Interviewer: One tryptophan on our target, a TIGR02444 family protein from Alphaproteobacteria, touches both a helix and a loop of the starting minibinder.

The target is: MPTTLWDFSLETYRRPGVEEACWKLQDELGADVNMLFYCCWRGEFVAGEMGALLAELAPWQDGVVRGLRTVRRTLKPMLAELRDLSEPVAGLRRKVAALELEAEKLQQDMLTRHAEEYAKDAPPSPHAAVQNLKQYLRCLTNAPDRNAVNGLETLIEAAFSNAPRGDVKAALAVLNQIMET

The starting binder is: DESEKMKAFRKKARKIIKKSKSKGEDDNDEELLADIVDSDDDNNLPDDFDIIRIALLIKMLKKE

Structure prediction before any mutation:
């Protein structure tokens, strides 16, 4: 049975350096962690598929996930000003955080369904992950610098820790060419 | 700098998880996530931080 995207995400996140890599990639590139894991977890995207997927996800990510995040962040400074209402509003904020997590988990379910439709027969591999990440990075506004590329290398090494070393090395060589262009 | 913020956040999360265990409760991950999110008074987390990473962190730290 194939590993679920959630279990893959957890196994990868546990490995050395991945937490820091995700921190860097979000901070420098605005990368969504679910997309980073998805790019490693599924087989290679075909031409046009990344753009179509991101357009399909945009209302969910921008409207639902970020909407809940904005509510949660807005409530935080209000707690200091609300005195008698601070405790019930903190309760509201805790519920919003739980909903935000649920929305992000549902996004993983949407990605899983997407893979079932578009990547059913394409196995994941270090090469496929590099190609997928390249396509995803092109959709982000900031170009990766050396720190971001180091984070991506860490991610790929963690995601494919059981793959033949030569396959991982070859994929990382291609990834470093992204910096050269 | 990002490394220091990450370390500070991780330290707070570990303390919260230890506190939950010492009460003899096996708090579910949702309650731990809410506690950890509440604890970020110093704004160590970036504004766009993927909250699902806190869920992953909880799973990772419970193993320790």
């Amino acid at each position: 049975m194939p590993t679920t995207l959630w279990d893959f995400s957890l196994e990868t996140y546990r490995r050395p350096g991945v937490e820091e890599a995700c921190w860097k990639l979000q901070d420098e590139l605005g990368a969504d962690v679910n997309m980073l894991f998805y790019c490693c977890w599924r087989g290679e995207f075909v031409a046009g598929e990344m753009g179509a997927l991101l357009a399909e996800l945009a209302p969910w990510q921008d409207g639902v996930v970020r909407g809940l995040r904005t509510v949660r962040r807005t409530l935080k400074p209000m707690l200091a000003e609300l005195r008698d209402l601070s405790e019930p509003v903190a309760g509201l904020r805790r519920k919003v955080a739980a909903l935000e997590l649920e929305a992000e988990k549902l996004q993983q379910d949407m990605l899983t369904r997407h893979a079932e439709e578009y990547a059913k027969d394409a196995p994941p591999s270090p090469h496929a992950a590099v190609q997928n990440l390249k396509q995803y990075l092109r959709c982000l506004t900031n170009a990766p610098d050396r720190n971001a590329v180091n984070g991506l290398e860490t991610l790929i090494e963690a995601a494919f820790s059981n793959a033949p070393r030569g396959d991982v090395k070859a994929a990382l060589a291609v990834l470093n060419q992204i910096m050269e262009t | 700098d990002e490394s220091e913020k990450m370390k500070a956040f991780r330290k707070k999360a570990r303390k919260i998880i230890k506190k939950s265990k010492s009460k003899g409760e096996d708090d579910n991950d949702e309650e731990l996530l809410a506690d950890i999110v509440d604890s970020d008074d110093d704004n160590n987390l970036p504004d766009d931080f993927d909250i699902i990473r806190i869920a992953l962190l909880i799973k990772m730290l419970k193993k320790e």

How are replacements judged?

Designer: Every structure and outcome is computed rather than measured, from a model's assessment of each variant's interface. Each trial is compared with the parent, the best design so far. Replacements come in groups, so explanations are inferences. Your tryptophan is Trp23.

Interviewer: What comes of R10Y, E31Y, D47N and L56A?

Designer: Computed binding drops sharply. Leu56, on binder helix 3, nestles among target Trp6, Ser9, Leu10, Tyr13 and Phe37; alanine hardly reaches them, probably leaving this largely hydrophobic pocket underfilled. R10Y also removes a salt bridge to target Glu19.

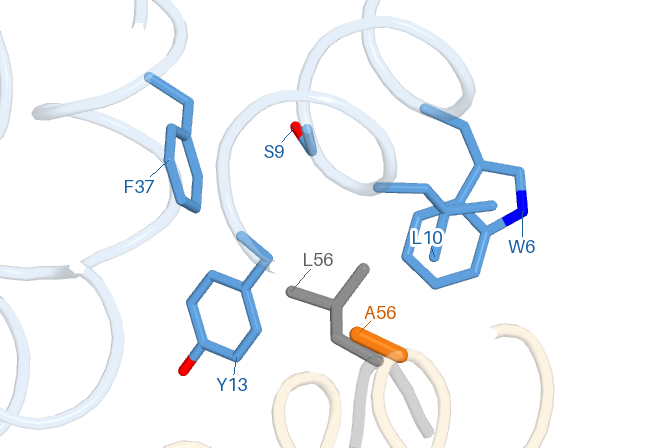
L56A beside target Trp6, Tyr13 and Phe37, with the old side chain gray, the new one orange and target residues blue. These views use one predicted model apiece and draw its polar contacts as dashes; a bond that most other predictions lack is treated as absent in the text.

Interviewer: And L33N, D41L, R53K and A55I?

Designer: That ranks far worse. The parent's Arg53 lies against target Tyr13 and Val33 and hydrogen-bonds to Gln26 and the Cys22 backbone. Lysine may not reproduce those bonds, but the variant cannot be placed reliably, so its contacts are unknown.

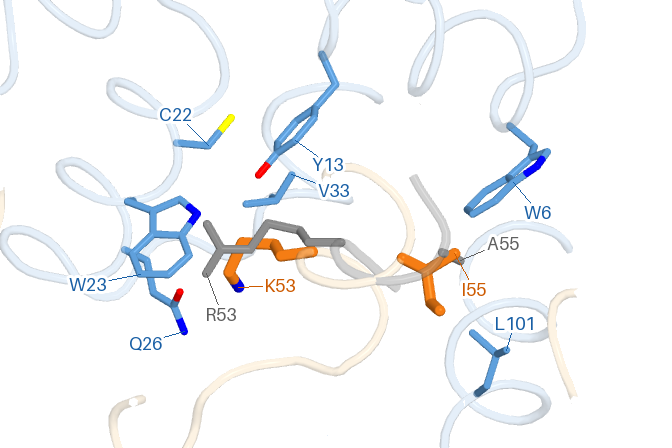
R53K and A55I with target Tyr13, Cys22, Gln26 and Leu101.

Interviewer: What about I51R, I52K and R53K?

Designer: Predicted affinity decreases greatly, and the binding arrangement is uncertain. Both parent isoleucines touch target Leu101, and binder Ile52 also meets Trp6 and Lys105. Burying positive charges there is plausibly costly.

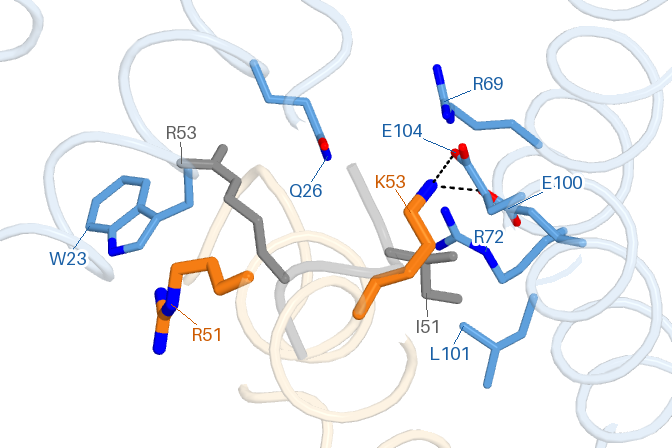
R53K and I51R with target Gln26, Arg72 and Leu101.

Interviewer: How do A34E, R53H and L56V fare?

Designer: They give a much poorer predicted binder, again without a trustworthy pose. Histidine and valine may be too short for the contacts that binder Arg53 and Leu56 make.

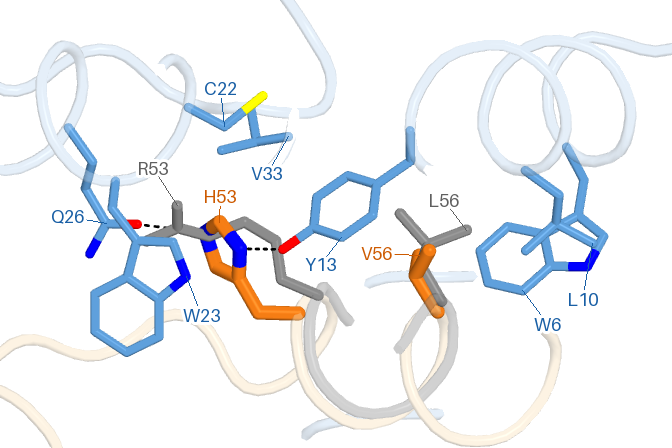
R53H and L56V with target Trp6, Tyr13 and Cys22.

Interviewer: And R10S, F49L and L57V?

Designer: This variant is predicted to bind far more weakly. In the binder's loop, Leu49 still touches target Trp23 but offers no aromatic ring, and Leu45 loses contact with it. Ser10 gives up the salt bridge to target Glu19, although binder Arg14 takes it over.

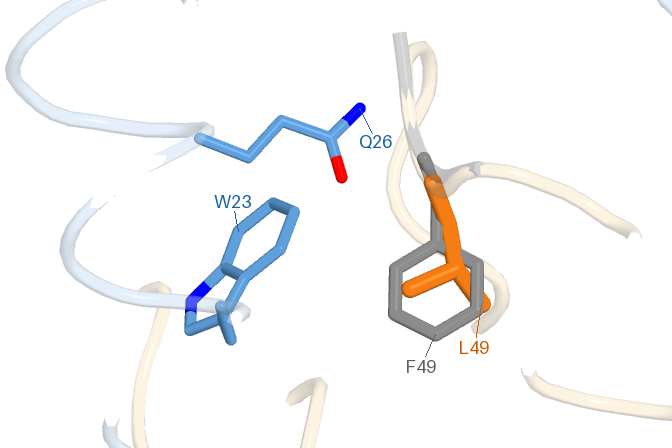
F49L beside target Trp23 and Gln26.

Interviewer: What happens with L33Y, A34W, D35E and L56W?

Designer: Computed binding goes down. Trp56 keeps leucine's neighbours and adds target Val33, while Trp34 spreads across target Arg93, Arg94 and Ala97. However, binder positions 35 and 38 lose their salt bridges to Arg94, which the extra packing may not repay.

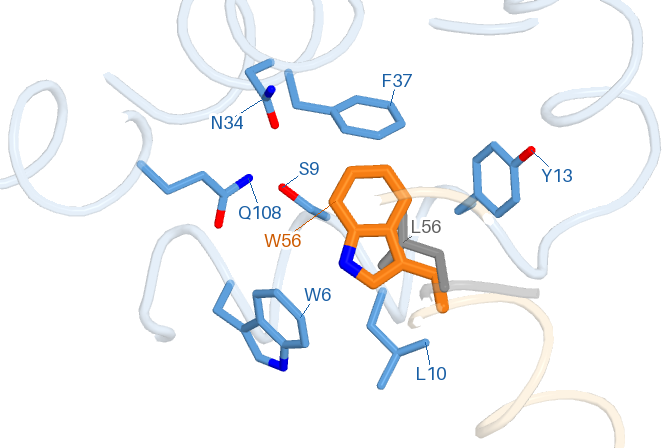
L56W among target Trp6, Leu10, Tyr13 and Phe37.

Interviewer: And M6Y, D47E, I51N and I52L?

Designer: Predicted affinity is essentially unchanged, so the starting design remains the parent. Asn51 exchanges some packing for hydrogen bonds to target Glu100 and the Ala97 backbone. Glu47 pairs with target Arg73, while Leu52 keeps Trp6 but loses Leu101. Gains and losses may cancel.

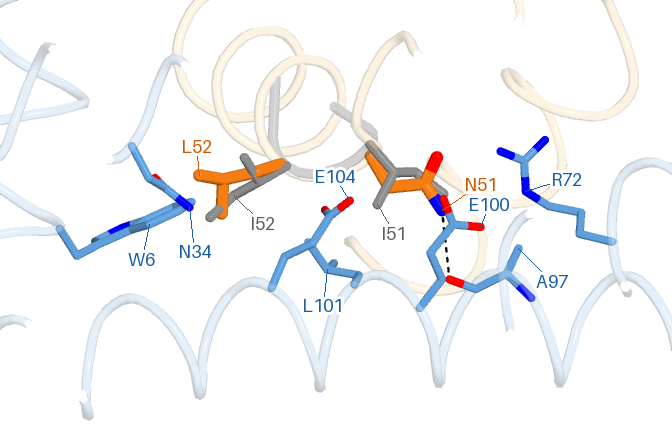
I51N and I52L with target Trp6, Ala97, Glu100 and Leu101.

Interviewer: What do E2Y, K5R, I51M and L57M do?

Designer: They make a better predicted binder, which becomes the parent. On helix 1, Glu2 sits near target Asp27, a like charge; tyrosine instead hydrogen-bonds to it and joins binder Arg5 against Trp23, which plausibly helps. Met51 retains isoleucine's contacts with target Arg72, Glu100 and Leu101, while position 57 stays peripheral.

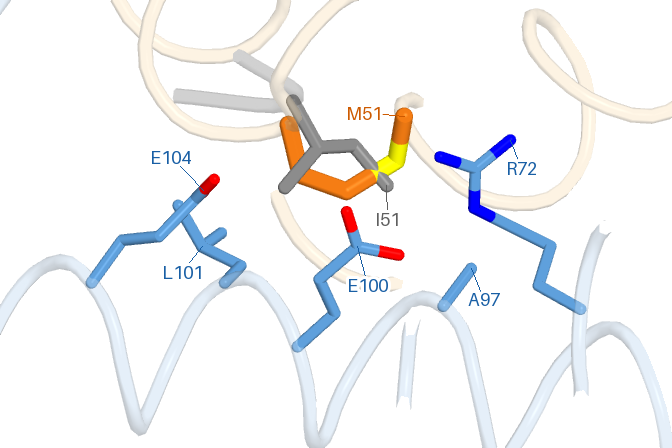
I51M with target Arg72, Glu100, Leu101 and Glu104.

Interviewer: And L33F, V37I and K63E?

Designer: Predicted affinity increases, and all three carry forward. Lys63 faces the positive target Arg14, so glutamate turns a likely repulsion into a salt bridge. On helix 2, the larger Phe33 adds target Ala98 to Ala97 and Leu101, and Ile37 reaches Ala97, probably covering this nonpolar patch better. Binder Tyr2 shifts its hydrogen bond to target Glu19.

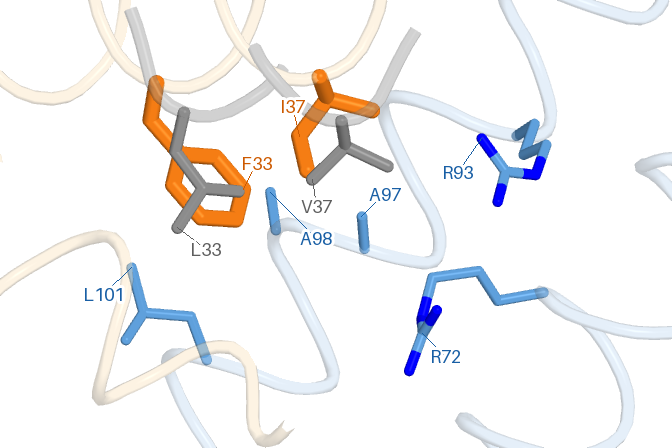
L33F and V37I with target Ala97, Ala98 and Leu101.

Interviewer: How about Y2I, P46L, A55T and L56F?

Designer: The variant ranks worse than its parent. Ile2 cannot make tyrosine's hydrogen bond, and Leu46 gives up proline's contact with Trp23. Position 55 swaps target Leu101 for Trp6, and Phe56 loses target Phe37.

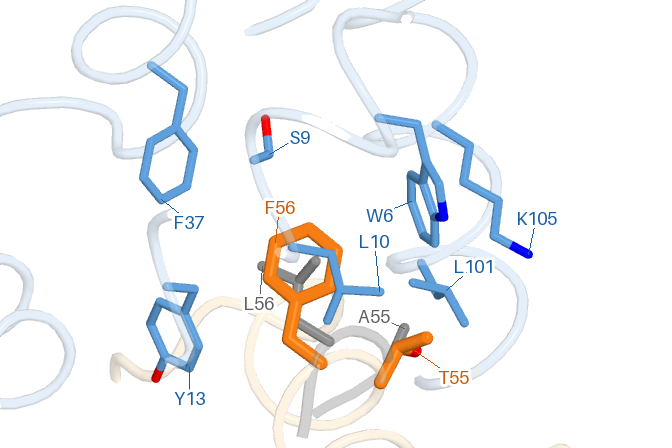
L56F and A55T with target Trp6, Phe37 and Leu101.

Interviewer: And L56F with A34D and D40N?

Designer: It is predicted to bind more weakly. Phe56 again misses target Phe37, hinting that a rigid ring fits less well than leucine. But Asn40 also loses the backbone hydrogen bond between Asp40 and target Lys76.

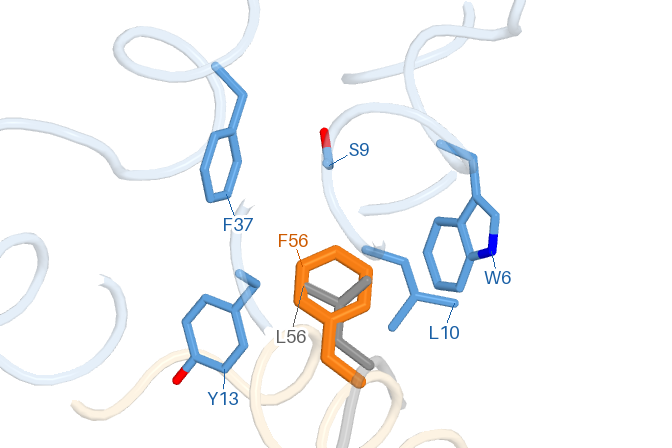
L56F among target Trp6, Leu10, Tyr13 and Phe37.

Interviewer: What follows from M6I, I37M, P46M and D50N?

Designer: Computed binding falls steeply. Binder Asp50 lies near the acidic target Asp32 and Glu104 but pairs with Arg69. Asparagine hydrogen-bonds to both acids and forfeits that salt bridge, while Met46 leaves Trp23. These mixed changes don't readily explain so large a drop.

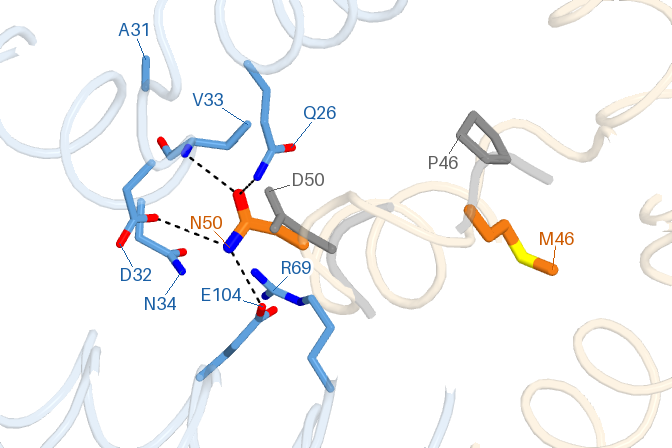
D50N and P46M with target Asp32, Arg69 and Glu104.

Interviewer: And Y2L, M6N, M51Q and A55V?

Designer: That trial ranks much worse. Gln51 hydrogen-bonds to target Glu100 but loses methionine's packing against Arg72 and Leu101, and binder Asp48 loses its salt bridge to target Arg73. Leu2 drops tyrosine's hydrogen bond. Given the neutral trial containing Asn51, polarity at 51 is an incomplete explanation.

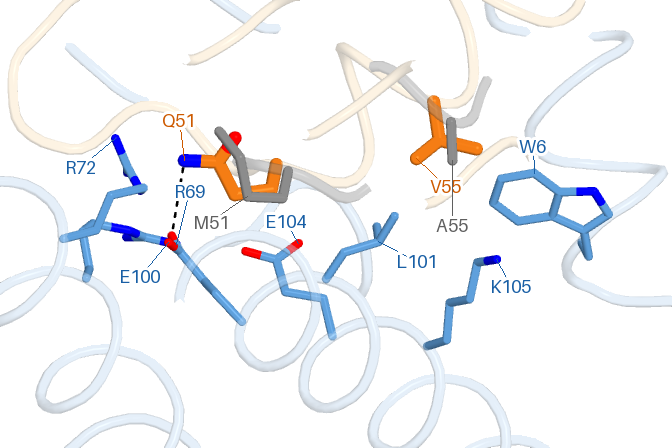
M51Q and A55V with target Trp6, Arg72, Glu100 and Leu101.

Interviewer: What about R53F, A55G and L56F?

Designer: Predicted affinity decreases markedly. Phe53 still rests on target Tyr13 and Cys22 but cannot donate arginine's hydrogen bonds. Gly55 loses target Leu101 and may loosen the helix. Here Phe56 retains all of leucine's neighbours, so a lost Phe37 contact is not inevitable with that ring.

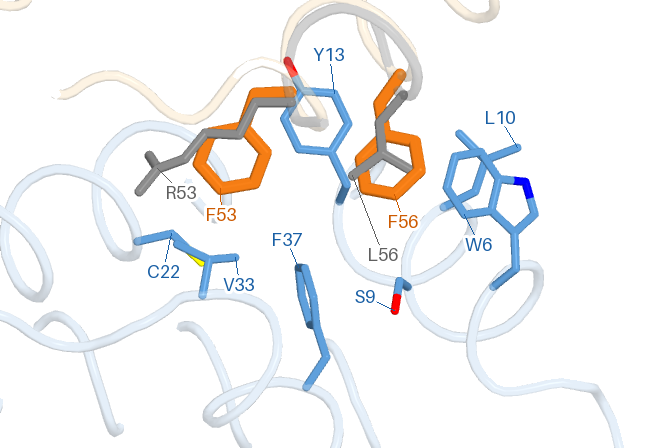
R53F and L56F with target Tyr13, Cys22, Val33 and Phe37.

Interviewer: And M6S, D41V and K59E?

Designer: The result is a poorer predicted binder. Glu59 touches target Leu10 as lysine does, Ser6 gains a hydrogen bond to target Glu19 as binder Tyr2 loses its own, and position 41 has no lasting contact either way. The contacts leave the cause unclear.

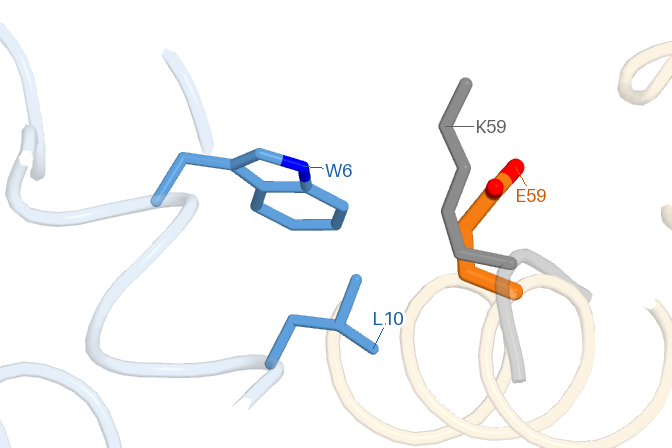
K59E beside target Trp6 and Leu10.

Interviewer: Which design ranks best overall?

Designer: The one carrying E2Y, K5R, L33F, V37I, I51M, L57M and K63E: DYSERMKAFRKKARKIIKKSKSKGEDDNDEELFADIIDSDDDNNLPDDFDMIRIALMIKMLKEE

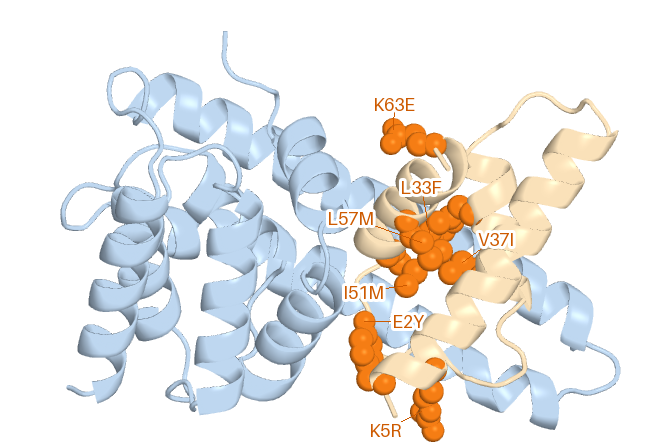
The final complex, with the target pale blue, the binder pale orange and side chains that differ from the start as orange spheres.

Interviewer: What does this target want from a binder?

Designer: The predictions favor a core on binder helix 3: Leu56 in the pocket lined by target Trp6, Tyr13 and Phe37, Arg53 bonding to target Cys22 and Gln26, and Met51, Ile52 and Ala55 against target Leu101. In the binder's loop, they favor Pro46 and Phe49 against target Trp23, and aspartates at 48 and 50 facing target Arg73 and Arg69.

Around that core, they favor binder Tyr2 on target Trp23, larger hydrophobic residues at 33 and 37 over target Ala97, and complementary charges, with binder Arg10 opposite Glu19 and binder Glu63 opposite Arg14. They disfavor replacing Arg53, shrinking or enlarging Leu56, and positive charges at 51 and 52, though none of these replacements is assessed alone.